# Mutating a minibinder against ribosomal protein uS4

The target is small ribosomal subunit protein uS4 from Candidatus Parvarchaeota.

Target sequence: MGTSKRQTNKFKSPTKIWDKSRIDRDRILRKRYGFKNKKELWKEESFLRNIRKRARDIIASKATNTEAEGEKTFIETLNKLGLVGKDATEDNVLELGIENILERRLQTIVFKKKLARSINEARQMITHSHIALGDKVVSAPSMLVNREDEEKVNYAPNSPFKSEAHPIRANKEENKG

Starting binder: GLEEVYDLQQKARDMIDSGEASQQEFFDVYVEMYMAAMAVPDEFQDELVRQDNGLFDEHNAQVEENQ

Computed backbone of the complex, before any changes:
Amino acid sequence: MGTSKRQTNKFKSPTKIWDKSRIDRDRILRKRYGFKNKKELWKEESFLRNIRKRARDIIASKATNTEAEGEKTFIETLNKLGLVGKDATEDNVLELGIENILERRLQTIVFKKKLARSINEARQMITHSHIALGDKVVSAPSMLVNREDEEKVNYAPNSPFKSEAHPIRANKEENKG
Amino acid sequence: GLEEVYDLQQKARDMIDSGEASQQEFFDVYVEMYMAAMAVPDEFQDELVRQDNGLFDEHNAQVEENQ
């Protein structure tokens, strides 16, 4: 990180409320990931910010000390969440973007596993209790899906969508954005 | 559910008040609390957003005080 090229549009980062490129990006993210409101995105951004702060604190500790408190646990926690590989470093964590966090949402996983035909349909299926994590019905679209749990995401046992003969499971190519 | 979020919020507050938790111990509770909050159904999410903002501010202040 830290190239001589543009890093994060810092040069053009006045107040966020009137920055057109920022507004357009937030609109795209809200459509792509199917957010109900902007507060959902703010919670995810806050999570990323706190993860990155912990990573920076560990890097700073290592610069003054050969042992950084809790570094192994930090990486293990993020690996369990599916955000980094098991051999990742804090530099890999600093490379994370908001999209990496949003890919871990149950709503996103349901859509990308093709259990739903659109991101908005995925949200509806989850809120109407048609999705389960293993045997447990889950109804929170924003739920973070652990690496080990991702394979357990499927239709709920009593859902009509569980039948492969159901018309909605005659899936076609997902819409391109 | 909501009860788990509230229990974890209380645990986080106790850690702040005691000052005994390491940075990583607090981070682990923060992640657990965030995951529990994000698993709450939509109809309760607006209430949690208000409460979470307060805890995020306290968390950030604790990290700054620890240098």
């Amino acid at each position: 990180m830290g190239t001589s090229k543009r890093q994060t549009n810092k040069f053009k980062s006045p107040t966020k409320i009137w920055d057109k490129s920022r507004i357009d990006r937030d609109r795209i993210l809200r459509k792509r990931y199917g957010f109900k409101n902007k507060k959902e995105l703010w919670k995810e951004e806050s999570f990323l910010r706190n993860i990155r702060k912990r990573a920076r604190d560990i890097i700073a500790s290592k610069a003054t000390n050969t042992e950084a408190e809790g570094e192994k646990t930090f990486i293990e926690t993020l690996n369990k969440l599916g955000l980094v590989g098991k051999d990742a470093t804090e530099d890999n964590v600093l490379e994370l973007g908001i999209e990496n966090i949003l890919e871990r949402r149950l709503q996103t996983i349901v859509f990308k596993k093709k259990l739903a035909r659109s991101i908005n349909e995925a949200r509806q299926m989850i809120t109407h209790s048609h999705i389960a994590l293993g045997d447990k019905v889950v109804s929170a679209p924003s739920m973070l899906v652990n690496r080990e749990d991702e394979e357990k995401v499927n239709y709920a046992p009593n859902s009509p969508f569980k039948s492969e003969a159901h018309p909605i499971r005659a899936n076609k190519e997902e819409n391109k954005g | 559910g909501l009860e788990e979020v509230y229990d974890l919020q209380q645990k986080a507050r106790d850690m702040i008040d005691s000052g005994e938790a390491s940075q990583q111990e607090f981070f682990d509770v923060y992640v657990e609390m965030y995951m529990a909050a994000m698993a709450v159904p939509d109809e309760f999410q607006d209430e949690l957003v208000r409460q979470d903002n307060g805890l995020f501010d306290e968390h950030n202040a604790q990290v700054e005080e620890n240098q």

All structures and outcomes here are computed predictions, not measurements.

## 1. Ser22→Thr

What does Ser22→Thr do in a binder loop?

Prediction: Predicted affinity is essentially unchanged, so the starting design remains the incumbent, the best so far. Either side chain touches and hydrogen-bonds to target Glu69, suggesting that their shared hydroxyl suffices.

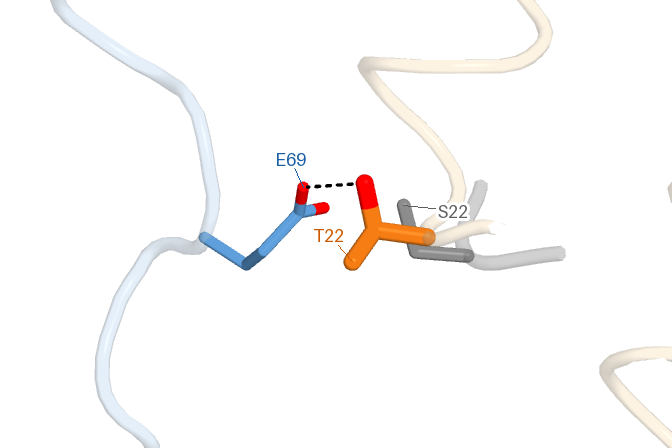
Ser22→Thr beside target Glu69, with the old side chain gray, the new one orange and target residues blue. In every panel, a dashed line is a polar contact in that particular model; a bond that most other predictions lack is treated as absent in the text.

## 2. Val31→Asn

How does Val31→Asn, in the binder's second helix, fare?

Prediction: The modelled interaction gets much weaker. Valine rests against target Thr77, whereas with asparagine the binder cannot be placed reliably. A polar amide probably suits this largely hydrophobic patch poorly.

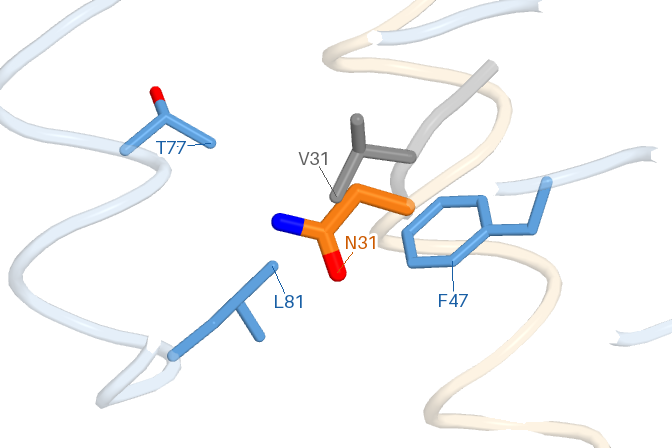
Val31→Asn overlaid on the incumbent's pose, near target Phe47, Thr77 and Leu81.

## 3. Phe27→Glu

What follows from Phe27→Glu in the same helix?

Prediction: Predicted affinity is far lower. The ring lies against target Ile51, Arg54 and Phe74, and the glutamate design finds no dependable arrangement. Charge apparently cannot replace that packing, even beside an arginine.

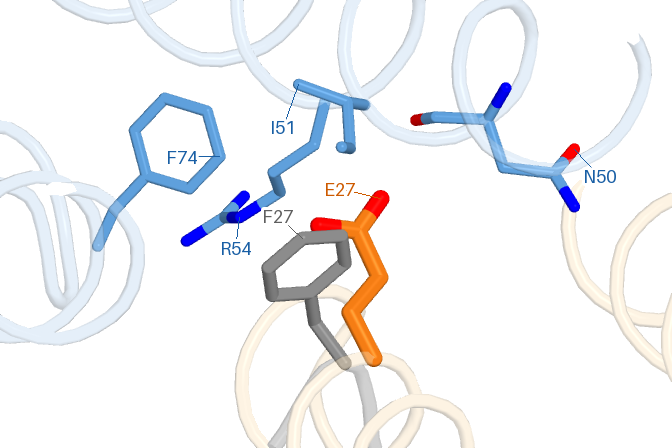
Phe27→Glu overlaid on the incumbent's pose, near target Asn50, Ile51, Arg54 and Phe74.

## 4. Met38→Ile

What does Met38→Ile do late in the second helix?

Prediction: The modelled interaction gets much stronger, and this design becomes the incumbent. Packing shifts from target Lys43 and Ser142 to Met143 and Leu144. The backbone hydrogen bond to target Ser142 stays, while that to Met143 goes.

Elsewhere, binder Met35 reaches target Leu144, binder Gln45 hydrogen-bonds to target Ser142, and binder Asp46 forms a salt bridge with target Lys43, though binder Asp42 leaves target Pro141. The shorter, branched side chain may let both helices sit more snugly.

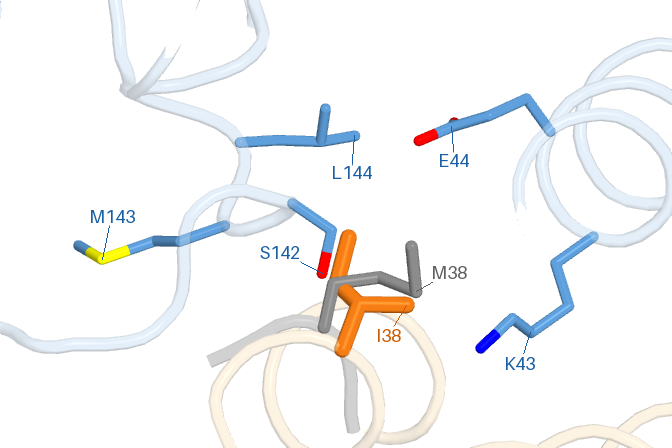
Met38→Ile among target Lys43, Glu44, Ser142, Met143 and Leu144.

## 5. Ala39→Lys

How does Ala39→Lys, at that helix's end, compare?

Prediction: Predicted affinity is much lower. Alanine grazes target Ala140 and Met143. Lysine presses against Ala140, and binder Asn60 gains a hydrogen bond to target Asp57. However, the Gln45 and Asp46 links disappear, as does binder Tyr34's hydrogen bond to the target Lys43 backbone. The added bulk may unseat this region.

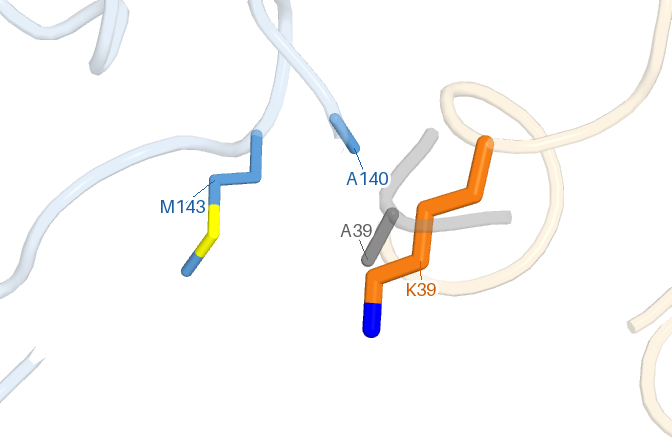
Ala39→Lys beside target Ala140 and Met143.

## 6. Val40→Phe

What happens with Val40→Phe in the following binder loop?

Prediction: The modelled interaction becomes far weaker. Valine only brushes target Ala140, yet phenylalanine leaves the binder's placement uncertain. So slight a contact does not explain the loss.

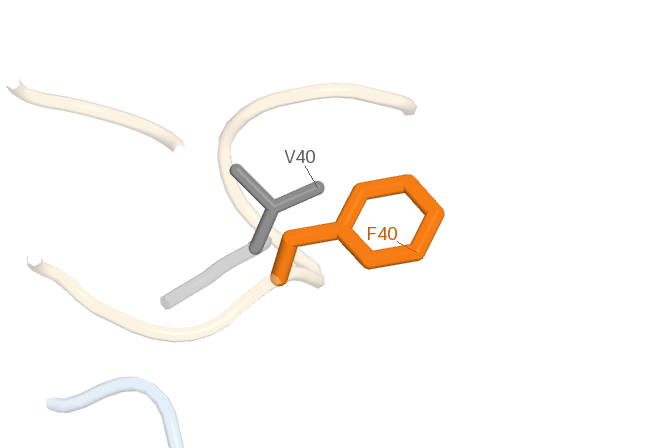
Val40→Phe, with no target residue close enough to draw.

## 7. Met35→Asp

What is the effect of Met35→Asp in the second helix?

Prediction: Predicted affinity falls sharply. Methionine nestles against target Leu81 and Leu144, while aspartate yields no trustworthy complex. A short, charged side chain is probably a poor partner for leucines.

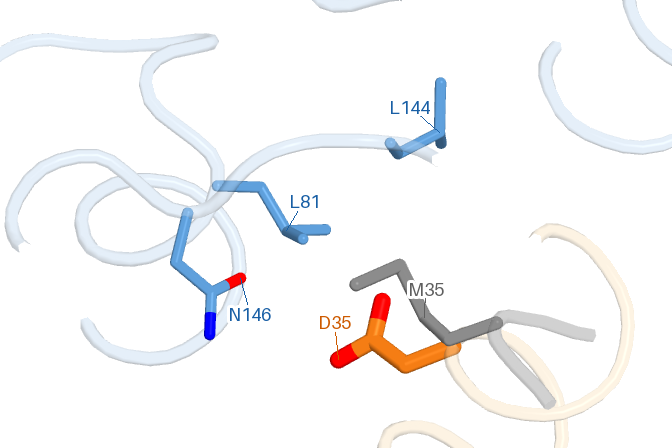
Met35→Asp overlaid on the incumbent's pose, near target Leu81, Leu144 and Asn146.

## 8. Tyr30→Asn

Where does Tyr30→Asn, midway along that helix, leave the design?

Prediction: The modelled interaction is much weaker. Tyrosine lies against target Phe47 and Asn50 and hydrogen-bonds to the latter. With asparagine, no reliable binding geometry emerges. Its amide can form hydrogen bonds, but likely lacks the ring's reach and surface.

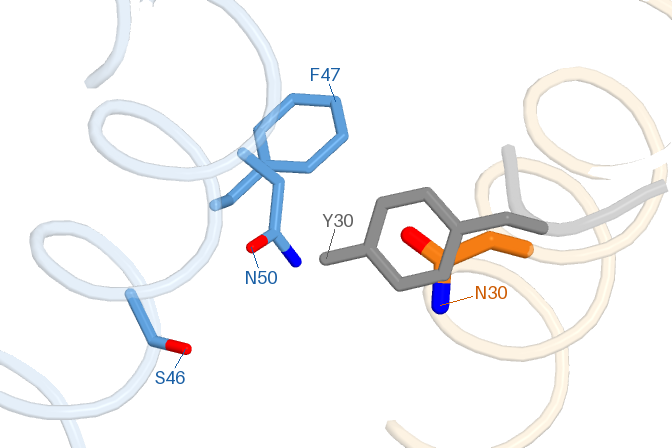
Tyr30→Asn near target Ser46, Phe47 and Asn50.

## 9. Arg50→Val

What does Arg50→Val do in the binder's third helix?

Prediction: Predicted affinity is lower. Arginine skims target Trp42, and valine makes no lasting contact. Binder Ile38 gains a backbone hydrogen bond with target Met143, and binder Asp42 meets target Thr127 and Pro141. Losing the links from binder Tyr34, Gln45 and Asp46 that also broke in design 5 may outweigh these gains.

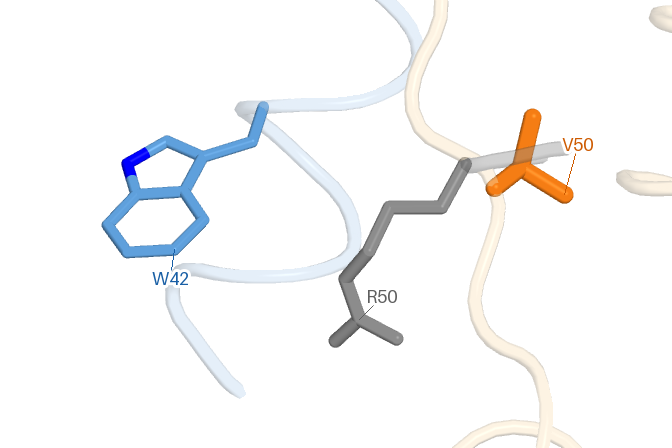
Arg50→Val beside target Trp42.

## 10. Glu25→Gln

How does Glu25→Gln, early in the second helix, fare?

Prediction: The modelled interaction weakens greatly. Neither side chain consistently touches the target, so local contacts offer no explanation. Farther away, binder Gln45 and Asp46 lose their links to target Ser142 and Lys43.

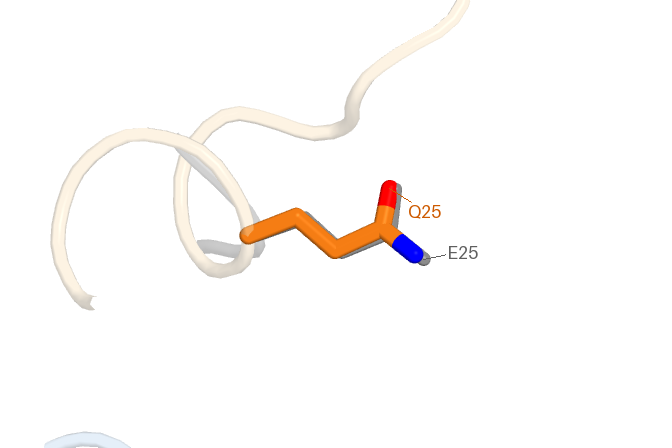
Glu25→Gln, with no target residue near enough to show.

## 11. Val49→Ser

What comes of Val49→Ser in the third helix?

Prediction: Predicted affinity is far lower. Serine touches target Lys43 as valine does, but binder Tyr34's hydrogen bond and Asp46's salt bridge to that lysine vanish, along with binder Gln45's bond to target Ser142. Valine's nonpolar bulk may steady this network.

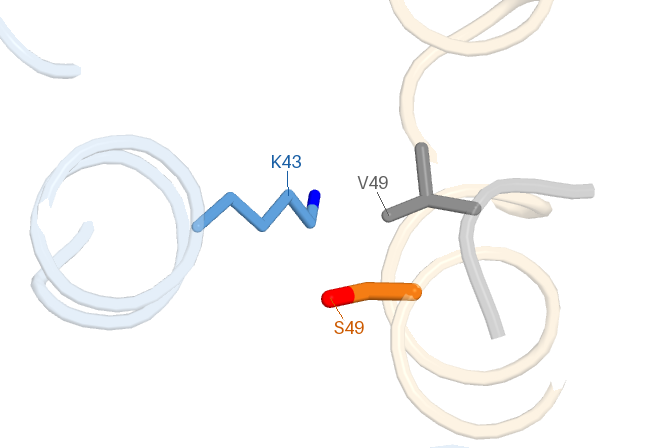
Val49→Ser beside target Lys43.

## 12. Phe27→Leu

How does Phe27→Leu, in the second helix, compare with the incumbent?

Prediction: The modelled interaction gets much weaker. Without the ring against target Ile51, Arg54 and Phe74, the binder has no convincing placement. Since leucine and glutamate both fare badly, the site seems to need aromatic size or shape as well as hydrophobicity.

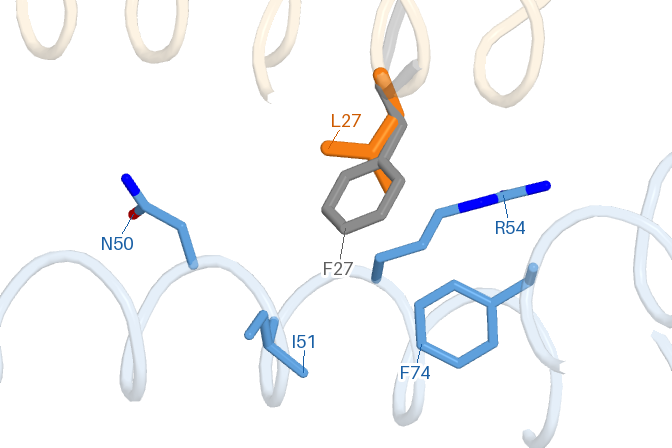
Phe27→Leu overlaid on the incumbent's pose, near target Asn50, Ile51, Arg54 and Phe74.

## 13. Met35→Trp

What does Met35→Trp do in the same helix?

Prediction: Predicted affinity drops steeply. Tryptophan keeps contact with target Leu81 but loses Leu144, and binder Tyr34 and Gln45 lose their hydrogen bonds to target Lys43 and Ser142. Together with the aspartate mutation, this suggests a preference for a flexible, moderately sized nonpolar chain.

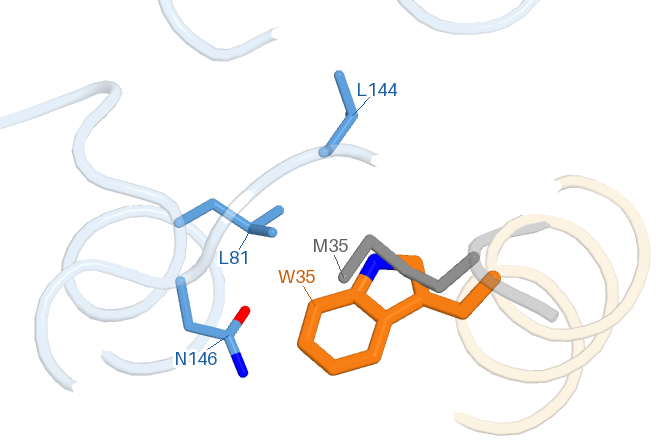
Met35→Trp near target Leu81, Leu144 and Asn146.

## 14. Asp42→Glu

What follows from Asp42→Glu early in the third helix?

Prediction: Predicted affinity is higher, making this design, which retains Ile38, the incumbent. Both acids form a salt bridge with target Arg123 and sit near the like-charged Glu40. The bridge to target Lys36 goes, as does binder Tyr34's hydrogen bond to target Glu44, while binder Asp46 gains packing against target Trp42. The longer chain may let the helix settle better, though the contacts do not clearly explain the gain.

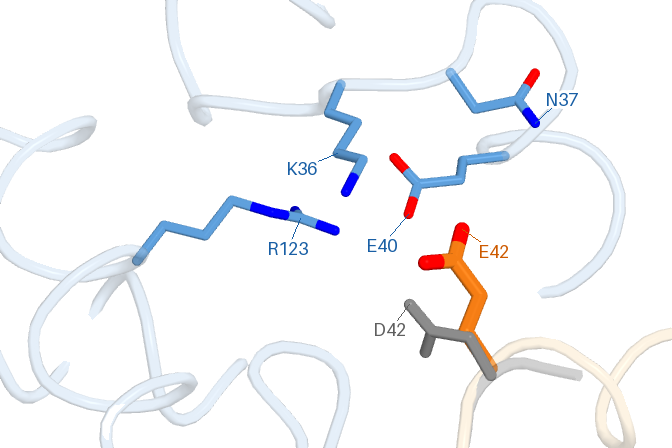
Asp42→Glu among target Lys36, Asn37, Glu40 and Arg123.

## 15. Phe56→Tyr

How does Phe56→Tyr fare farther along the third helix?

Prediction: The modelled interaction holds about steady, and the incumbent stays. Phenylalanine leans on target Asn50 and Lys53, tyrosine only on Asn50. The lysine contact appears dispensable.

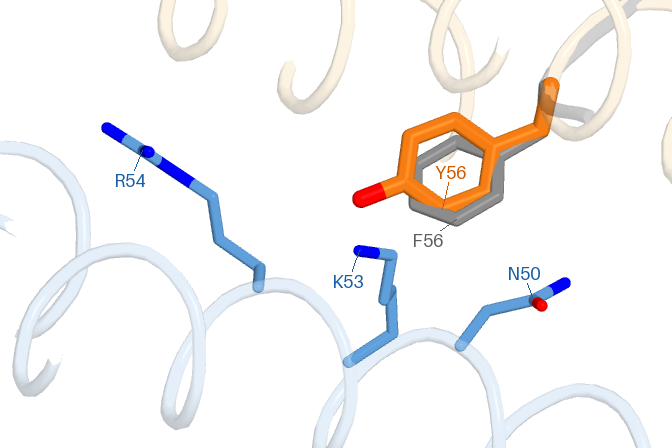
Phe56→Tyr near target Asn50, Lys53 and Arg54.

## 16. Phe56→Gln

What about Phe56→Gln at the same position?

Prediction: Predicted affinity is about the same, and the mutation is not kept. Glutamine merely grazes target Asn50, and binder Asn60 and Glu64 also lose contact with target Lys53. This edge of the interface probably contributes little.

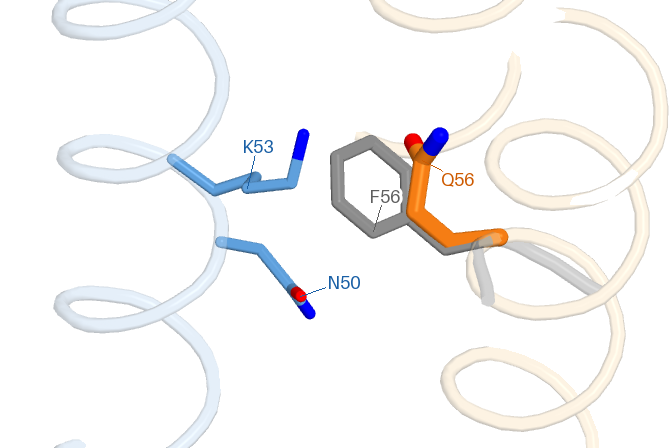
Phe56→Gln beside target Asn50 and Lys53.

## What this target wants from a binder

The best overall is design 14, carrying Met38→Ile and Asp42→Glu, with a confidently modelled interface and far higher predicted affinity than the start.

Final binder: GLEEVYDLQQKARDMIDSGEASQQEFFDVYVEMYMAAIAVPEEFQDELVRQDNGLFDEHNAQVEENQ

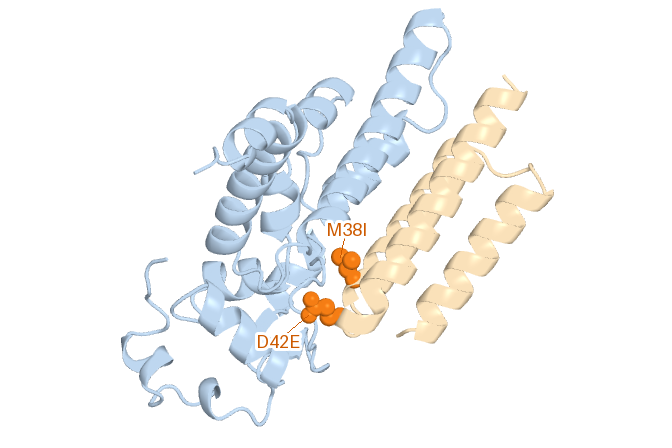
The final complex, with the target pale blue, the binder pale orange, and Met38→Ile and Asp42→Glu as orange spheres.

The predictions favor a hydrophobic face on the binder's second helix. That means aromatic Phe27 against target Ile51, Arg54 and Phe74; Tyr30 against target Phe47 and Asn50; small, nonpolar Val31 by target Thr77; flexible Met35 against target Leu81 and Leu144; and branched Ile38 against target Met143 and Leu144.

They also favor binder Glu42 near target Arg123, and an intact network of binder Tyr34, Gln45, Asp46 and Val49 around target Lys43 and Ser142. Binder positions 22 and 56 tolerate the mutations tried.

The predictions disfavor polar replacements on the hydrophobic face or at position 49, leucine at 27, and the bulkier residues tried at 35, 39 and 40. They also favor keeping binder Glu25 and Arg50, although these make little or no contact with the target.